The target is a Roadblock/LAMTOR2 domain-containing protein from Campylobacterota.

Target sequence: MIDEKILQDLMNIKGYRAAAISTNAGELIISDTQKLKTDLSEVAATFNDIFVDSHVVSKQMGLGPAQMMEIHTEGAVALMSCSGEDARAHLHMFAIFTLDGNITLAKMAIKKILPKAVELLA

Starting nanobody, numbered sequentially along the chain: DVQLVESGGGLVQAGGSLRLSCAASGFTFSNHVMYWGRQAPGKGREWVSFINANSDTTAYASSVKGRFTISRDNAKNTLYLQMNNLKPEDTALYYCAKLSKIGTGTRYSWGQGTQVTVSS

Computed backbone of the complex, before any changes:
């Protein structure tokens, strides 16, 4: 478990389970795993690969890099987002919420956290 | 080239202390957030602590908070980790790191590490 205030606003949202901030290559920088069932580093890397592939596809289609990805599964909602290719540090963020979680508020919090993470972590 | 060289590791009994150092070169040390991470045998890398450029912001993993203290000396291009009340679960290769931007990508640049072994 890590003690960092940068994830606090996300951690307080209904349905929160876990979050991580990583490099765009998927290397963890900060993570919180309140309901960890598996090694978060492996899970985060796998989700990061999926998000990176969406970047490649969206750029090839002329749509620009992917900015937010939301995956609904039978048991949870996964969110992925990015600080942007031009940011001082190109960071990715992943979060897991329950199906009844406040996903709208979670996405808003992620958008606020990523610019702060660039300032704090680079 | 970025170079990060750790030192100060060793064998210590549980409850003991060690101070790690990381000598940095090949970049403007005073402009970067610096990190300590560790890797126990057979496990993935785990972040331990970071400190921002002017030392006004520090953070610690919950497993080490209250026992470890990160610091830096920008005049000497050196990062430190004071480790107190060491436990066997602190046994790991400890390395310092910084984030490096290469093109549109960001990755850690790591040192080779210094071994800390805590006996019970």
């Amino acid at each position: 478990m890590i003690d960092e205030k940068i994830l606090q606003d996300l951690m307080n949202i209904k349905g929160y389970r876990a979050a991580a901030i990583s490099t765009n290559a998927g290397e963890l920088i900060i993570s919180d795993t309140q309901k960890l069932k598996t090694d978060l580093s492996e899970v985060a890397a796998t989700f990061n690969d999926i998000f990176v592939d969406s970047h490649v596809v969206s750029k090839q289609m002329g749509l620009g890099p992917a900015q937010m990805m939301e995956i609904h599964t039978e048991g949870a909602v996964a969110l992925m987002s990015c600080s942007g290719e031009d940011a001082r540090a190109h960071l990715h963020m992943f979060a897991i919420f329950t199906l009844d979680g406040n996903i709208t508020l979670a996405k808003m919090a992620i958008k606020k956290i990523l610019p702060k993470a660039v300032e704090l972590l680079a | 080239d970025v170079q990060l060289v750790e030192s100060g590791g060793g064998l210590v009994q549980a409850g003991g202390s060690l101070r790690l150092s990381c000598a940095a070169s090949g970049f403007t040390f005073s402009n970067h957030v610096m990190y300590w991470g560790r890797q126990a045998p057979g496990k993935g890398r785990e972040w331990v602590s970071f400190i921002n450029a002017n030392s006004d912001t520090t953070a610690y993993a919950s497993s080490v908070k209250g026992r470890f203290t990160i610091s830096r000396d920008n005049a000497k291009n050196t990062l430190y980790l004071q480790m107190n009340n060491l436990k066997p679960e602190d046994t790991a290769l400890y390395y310092c790191a910084k984030l490096s931007k290469i093109g549109t990508g960001t990755r850690y640049s790591w040192g080779q590490g210094t071994q800390v072994t805590v006996s019970s």

All structures and binding effects are computed predictions, not measurements.

The first design carries Val33Met in the binder's CDR1, where valine rests against the target's C-terminal Leu121 and Ala122. Our model estimates that the swap greatly diminishes binding, so the starting nanobody remains the incumbent, the best design so far and the basis for the next. No reliable pose emerges, possibly because the longer methionine has too little room.

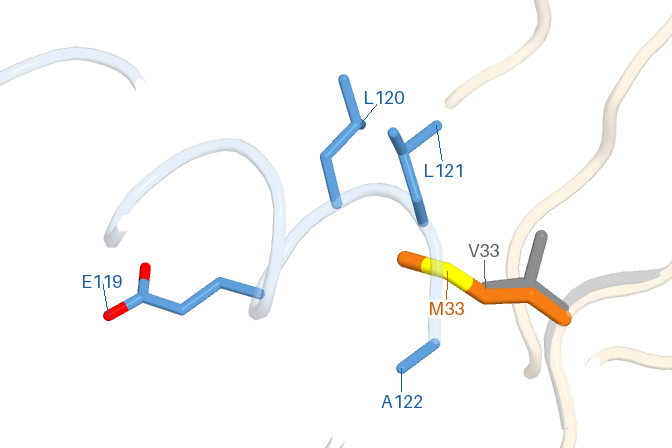
Val33Met is overlaid on the incumbent's pose near target Leu121 and Ala122, with the old side chain gray, the new one orange and target residues blue. Dashes in these pictures mark polar contacts in a single prediction; the description keeps to bonds found in a majority of the models.

Leu99Ile alters a CDR3 leucine that contacts the target's Ile29. The variant's predicted affinity decreases sharply, and leucine stays. The complex cannot be placed with confidence. Since the two residues are hydrophobic isomers, shape is the likely cause: isoleucine branches at the beta carbon, closer to the backbone.

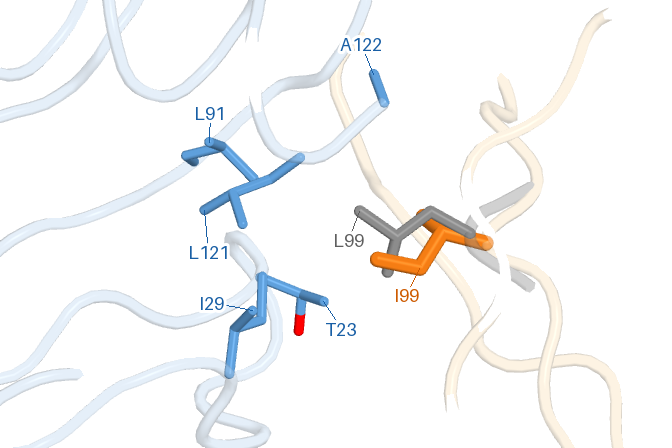
Leu99Ile is overlaid on the incumbent's pose near target Ile29, Leu91 and Leu121.

Thr106Asn replaces a CDR3 threonine that lies against target Thr23 and His90. Its backbone hydrogen-bonds to target Asn24, and its hydroxyl to the backbone of His90. The short version: likely much worse binding, and the swap is dropped. The binding mode becomes uncertain; asparagine is also polar, but its amide may not reproduce the hydroxyl's geometry.

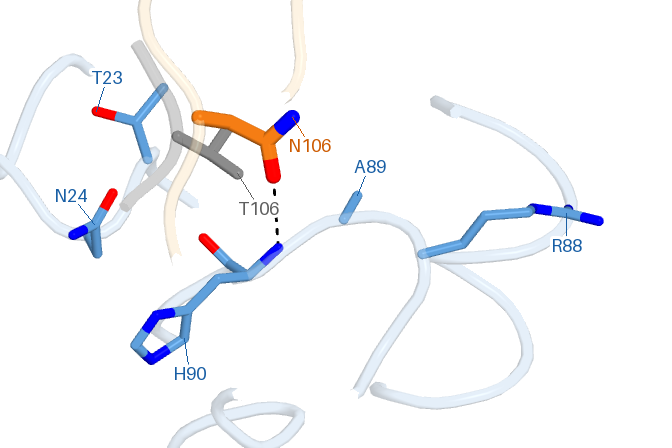
Thr106Asn is shown with target Thr23, Asn24 and His90.

Asn31Val changes a CDR1 residue that only grazes the target's Arg88 and Ala122. Our model estimates essentially unchanged binding, and the incumbent stands. Valine makes no persistent contact, and binder Thr106 loses its packing against target Thr23. The side chain at position 31 appears to contribute little here.

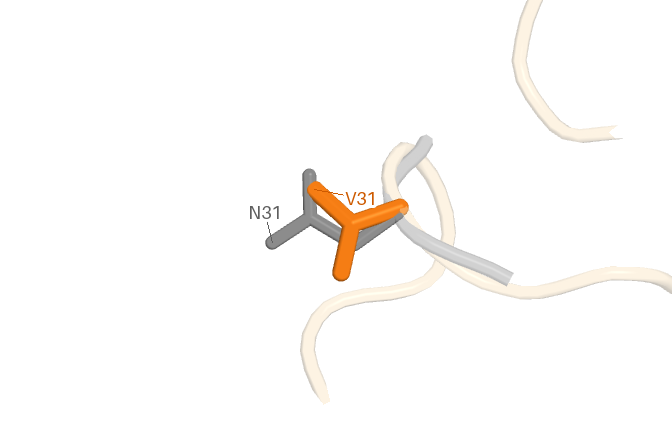
Asn31Val is shown with no target residue close enough to draw.

Val33Ala trims the CDR1 valine that sits against target Leu121 and Ala122. The variant's predicted affinity increases, and it becomes the incumbent. Alanine keeps the Leu121 contact and adds a backbone-to-backbone hydrogen bond with Ala122. Binder Asn52 and Leu99 now reach target Leu120 and Leu121, respectively, although binder Tyr108 loses its packing against target Ile29. A smaller side chain probably lets the target's C-terminus settle closer.

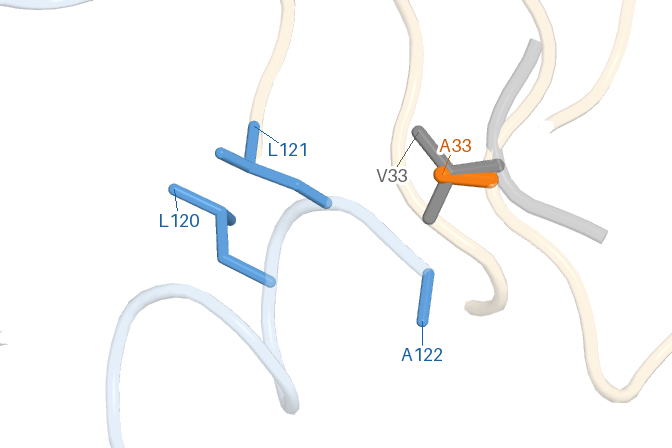
Val33Ala is shown with target Leu120, Leu121 and Ala122.

Tyr35Thr replaces a CDR1 tyrosine that hydrogen-bonds to the backbone of target Leu121. In short, binding is likely worse, and tyrosine is retained. The nanobody adopts a different pose, in which Thr35 just brushes target Leu28. Threonine also has a hydroxyl, but presumably cannot span the distance that the tyrosine ring covers.

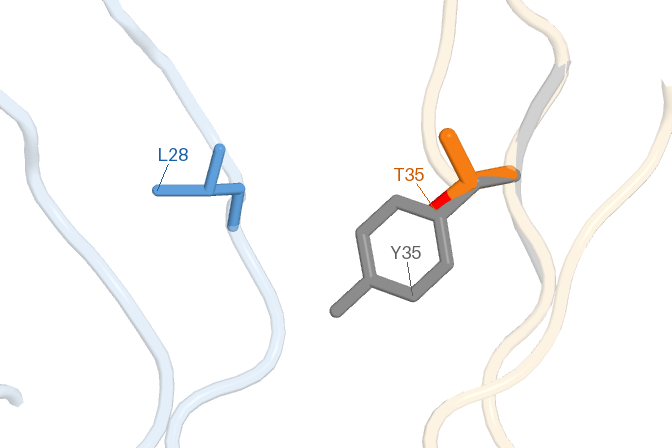
Tyr35Thr is shown near target Leu28, with the earlier binder overlaid on the new pose.

Thr57Val exchanges a hydroxyl for a methyl group in CDR2, where threonine touches target Leu120. Our model estimates a large loss of binding, and the incumbent is unchanged. No dependable pose is found. The earlier packing contact does not explain why a residue of such similar shape fares so poorly.

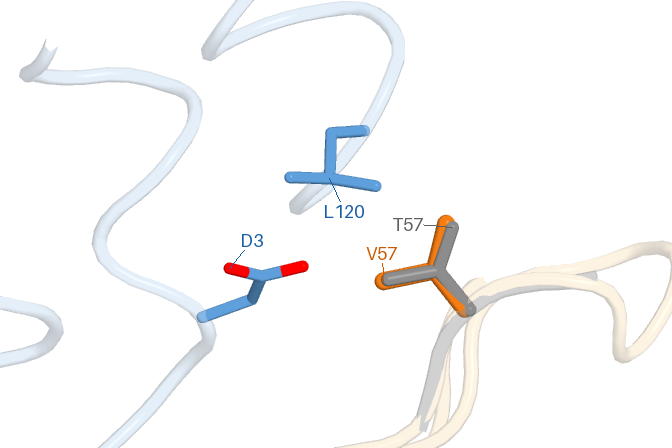
Thr57Val is overlaid on the incumbent's pose near target Asp3 and Leu120.

Thr106Ile changes the CDR3 threonine that hydrogen-bonds to target Asn24 and His90 and also leans on the latter. Predicted affinity falls steeply, so threonine stays. The variant has no well-defined pose. Isoleucine preserves the beta branch but adds bulk and lacks the hydroxyl, which probably suits a site beside the target's polar backbone poorly.

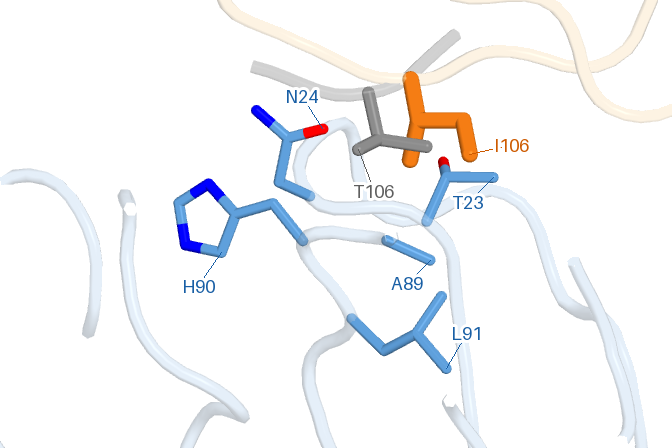
Thr106Ile is shown with target Thr23, Asn24, Ala89 and His90.

The next design combines Asn31Tyr + His32Ile + Lys101Val. In the incumbent, the Asn31 backbone bonds to target Arg88, His32 skims target Arg88 and Ala122, and Lys101 in CDR3 bonds to the backbones of target Glu85 and Ala87. The short version: likely far worse binding, and none of the swaps is kept. Tyr31 and Ile32 only graze Ala122, Val101 only grazes target Arg88 and Ala89, and binder Leu99 parts from target Leu121. The lost hydrogen bonds are a plausible cause, but no single swap can be blamed.

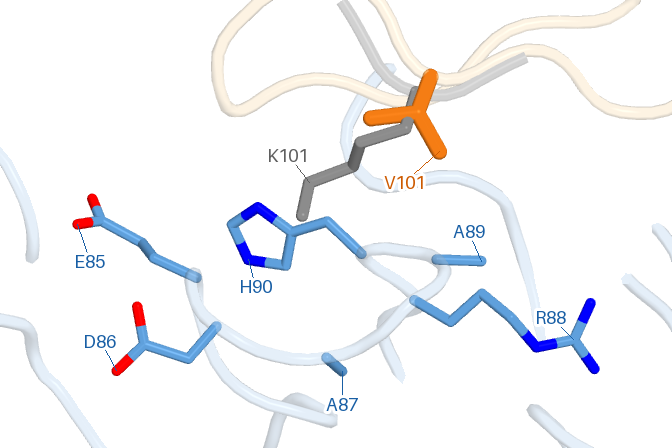
Lys101Val is shown beside the target loop from Glu85 to His90.

Tyr108His alters a CDR3 tyrosine that lies against target Glu27 and bonds to it through its own backbone. Our model estimates that binding is strongly diminished, and the swap is discarded. No trustworthy pose results. The smaller, more polar imidazole may cover this surface less well than a six-membered ring.

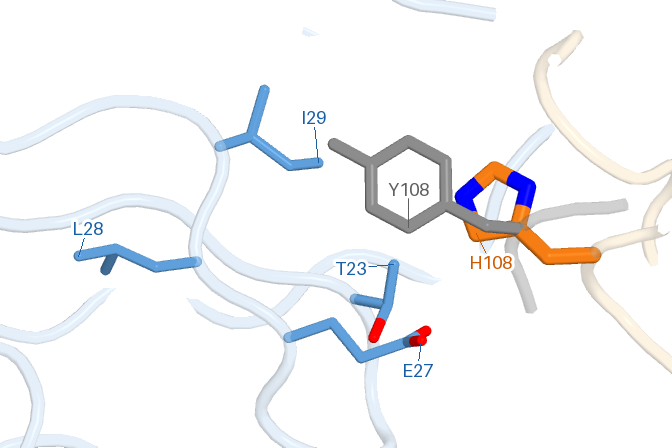
Tyr108His is overlaid on the incumbent's pose near target Glu27, Leu28 and Ile29.

Gly105Asp adds a side chain in CDR3, where glycine makes only glancing contact with target Asn24 and His90. The variant's predicted affinity rises, making Val33Ala + Gly105Asp the incumbent. Aspartate forms a hydrogen bond to Asn24. That bond may help, as may the reduced loop flexibility that comes from replacing glycine.

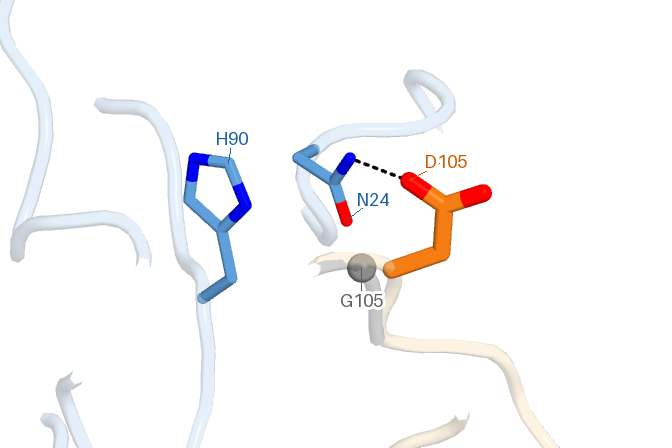
Gly105Asp is shown with target Asn24 and His90.

Thr106Ser removes a methyl group from the CDR3 threonine that contacts target Thr23 and His90 and hydrogen-bonds to Asn24 and His90. In brief, binding is likely much worse, and the incumbent holds. The pose is unresolved even though the hydroxyl remains. Together with the asparagine and isoleucine results, this suggests that the site needs both threonine's hydroxyl for bonding and its methyl for packing.

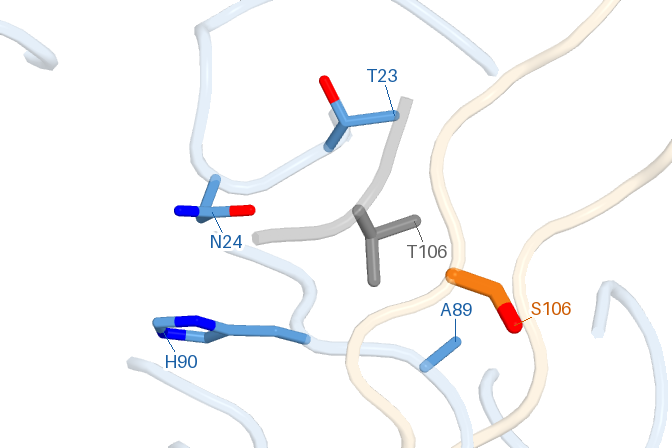
Thr106Ser is overlaid on the incumbent's pose near target Thr23, Asn24 and His90.

Tyr108Phe removes the hydroxyl through which this CDR3 residue bonds to the backbone of target Leu28, next to its contacts with target Glu27. Our model estimates that the swap boosts binding, and it joins the incumbent. Phenylalanine keeps both the packing and the backbone bond to Glu27 and also meets target Ile29, while binder Phe50 gains contact with target Ile2. Given the histidine result, a nonpolar ring seems to matter more here than a side-chain hydrogen bond.

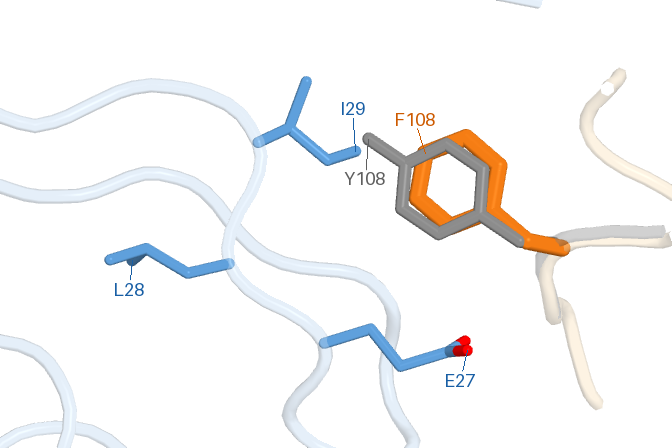
Tyr108Phe is shown with target Glu27, Leu28 and Ile29.

Leu99Val shortens the CDR3 leucine that now bridges target Ile29 and Leu121. Predicted affinity decreases greatly, and leucine is retained. Valine makes only marginal contact with target Ala89, Leu121 and Ala122. Binder Tyr35 picks up Ile29, but binder Phe50 and Ala59 both lose target Ile2. As with isoleucine, a beta-branched residue apparently cannot fill the space that leucine does.

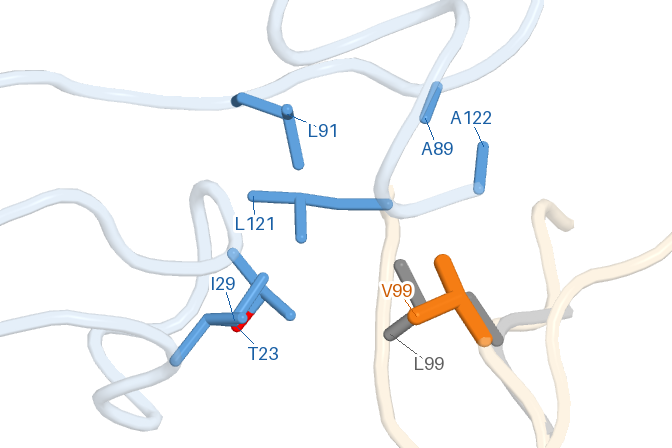
Leu99Val is shown with target Ile29, Ala89, Leu121 and Ala122.

Asn31Asp + Thr104Asp + Asp105Thr changes CDR1 and CDR3 together. Beforehand, the Asn31 backbone bonds to target Arg88, Thr104 rests against target Glu85 with a backbone bond to target His90, and Asp105 bonds to target Asn24. The short version: likely better binding, and all three swaps enter the incumbent.

Asp31 keeps the Arg88 bond, the Asp104 backbone bonds to both Asn24 and His90, and Thr105 only brushes target Asn24 and Ala25. Binder Trp47 gains a bond to the backbone of target Leu28, and binder Thr106 adds a backbone bond to target Thr23 and packing against target Ala89. A better-seated CDR3 may outweigh both the lost Asp105 bond and the like charges of Asp104 and Glu85, though the credit cannot be assigned to one swap.

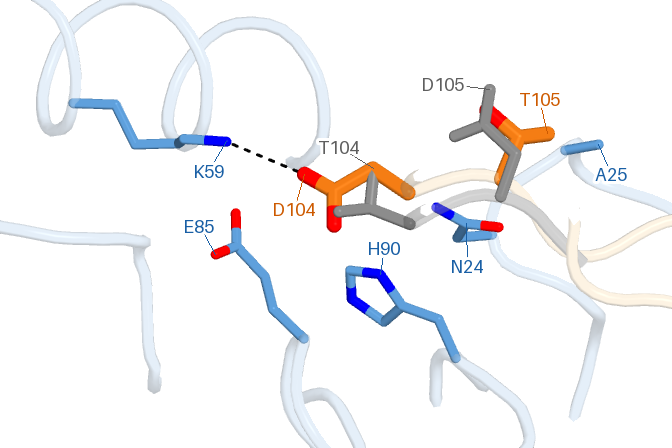
Thr104Asp + Asp105Thr is shown with target Asn24, Ala25, Lys59, Glu85 and His90.

Ala59Phe enlarges a CDR2 residue that touches target Ile2. Our model estimates about the same binding, so alanine stays. The ring spreads across target Met1, Ile2 and Asp3. These added contacts bring no evident benefit, perhaps because the target's N-terminal loop is too mobile to reward them.

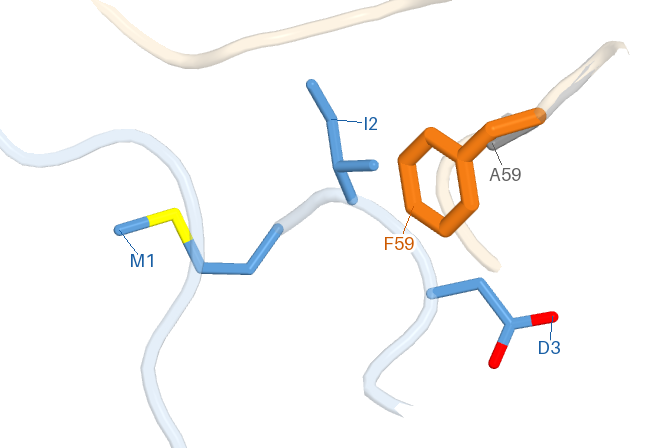
Ala59Phe is shown with target Met1, Ile2 and Asp3.

Asp104Leu replaces the CDR3 aspartate that sits near target Glu85 and makes backbone bonds to target Asn24 and His90. The variant's predicted affinity decreases, and aspartate is kept. Leucine preserves both bonds and packs against Glu85, and binder Asn52 gains contact with target Leu120. However, binder Trp47 loses its bond to target Leu28, while binder Thr106 and Phe108 lose packing against target Ala89 and Thr23, respectively. Aspartate may therefore help position the wider interface despite the nearby like charge.

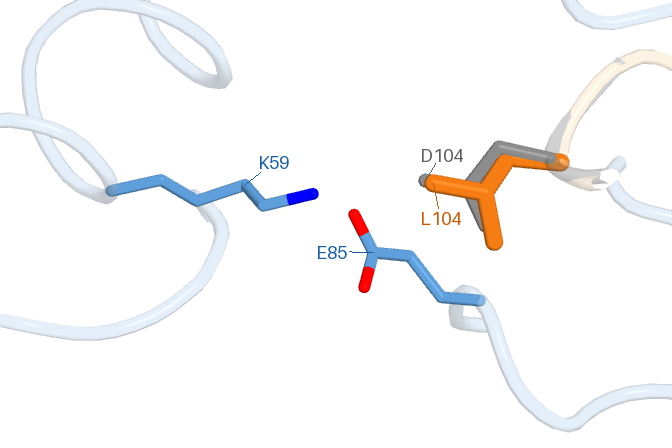
Asp104Leu is shown with target Lys59 and Glu85.

In His32Gln + Ala33Asn + Asp104Thr, the outgoing histidine lightly touches target Arg88 and Ala122, the alanine contacts target Leu121 and bonds to Ala122, and the aspartate's backbone bonds to target Asn24 and His90. In short, binding is likely far worse, and the incumbent stands. Gln32 has no lasting contact, Asn33 bonds to the target backbone from Leu120 to Ala122, and Thr104 keeps both backbone bonds while touching target Glu85. Binder Asp31 and Trp47 lose their hydrogen bonds, and binder Phe50 leaves target Leu120. Crowding at position 33 would fit the earlier results, but this design does not isolate it.

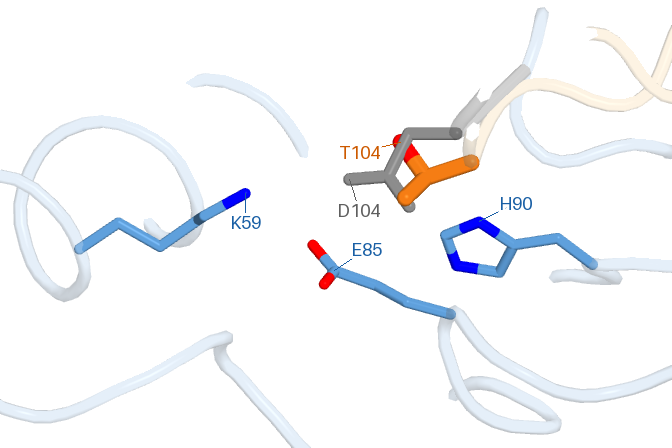
Asp104Thr is shown with target Lys59, Glu85 and His90.

The best design overall differs from the start by Asn31Asp + Val33Ala + Thr104Asp + Gly105Thr + Tyr108Phe. It is predicted to bind far better than the start, with a confidently modelled interface.

Final sequence: DVQLVESGGGLVQAGGSLRLSCAASGFTFSDHAMYWGRQAPGKGREWVSFINANSDTTAYASSVKGRFTISRDNAKNTLYLQMNNLKPEDTALYYCAKLSKIGDTTRFSWGQGTQVTVSS

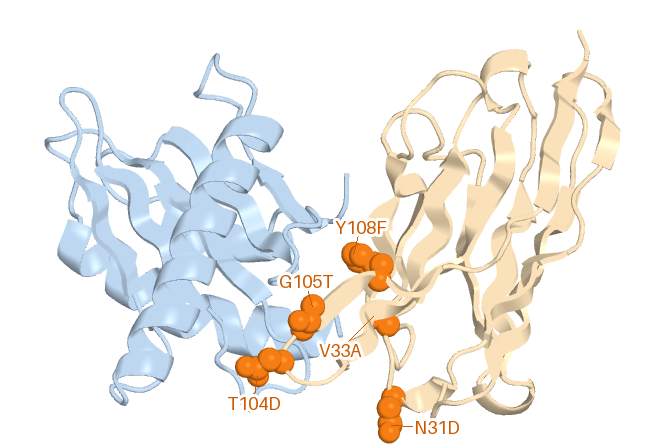
The final complex is shown with the target pale blue, the binder pale orange and side chains that differ from the start as orange spheres.

The predictions favor a binder that combines backbone hydrogen bonding along the target's loops with closely fitted packing around target Ile29 and Leu121. In CDR3, this means leucine at 99 to bridge those two residues, threonine at 106 to supply both a hydroxyl and a methyl, and a nonpolar phenylalanine ring at 108. Aspartate is preferred to leucine at 104, and the better designs carry aspartate or threonine in place of glycine at 105. Binder Lys101 reaches the backbone of target Glu85 and Ala87, although its contribution is not tested alone.

Against the target's C-terminus, the predictions favor a small alanine at binder position 33, the long reach of tyrosine at 35 and threonine at 57, with Phe50 adding hydrophobic contact. They argue against larger residues at 33, threonine at 35, valine at 57, beta branching at 99, histidine at 108 and even conservative swaps at 106. Extra contact alone, as with phenylalanine at 59, brings no predicted gain.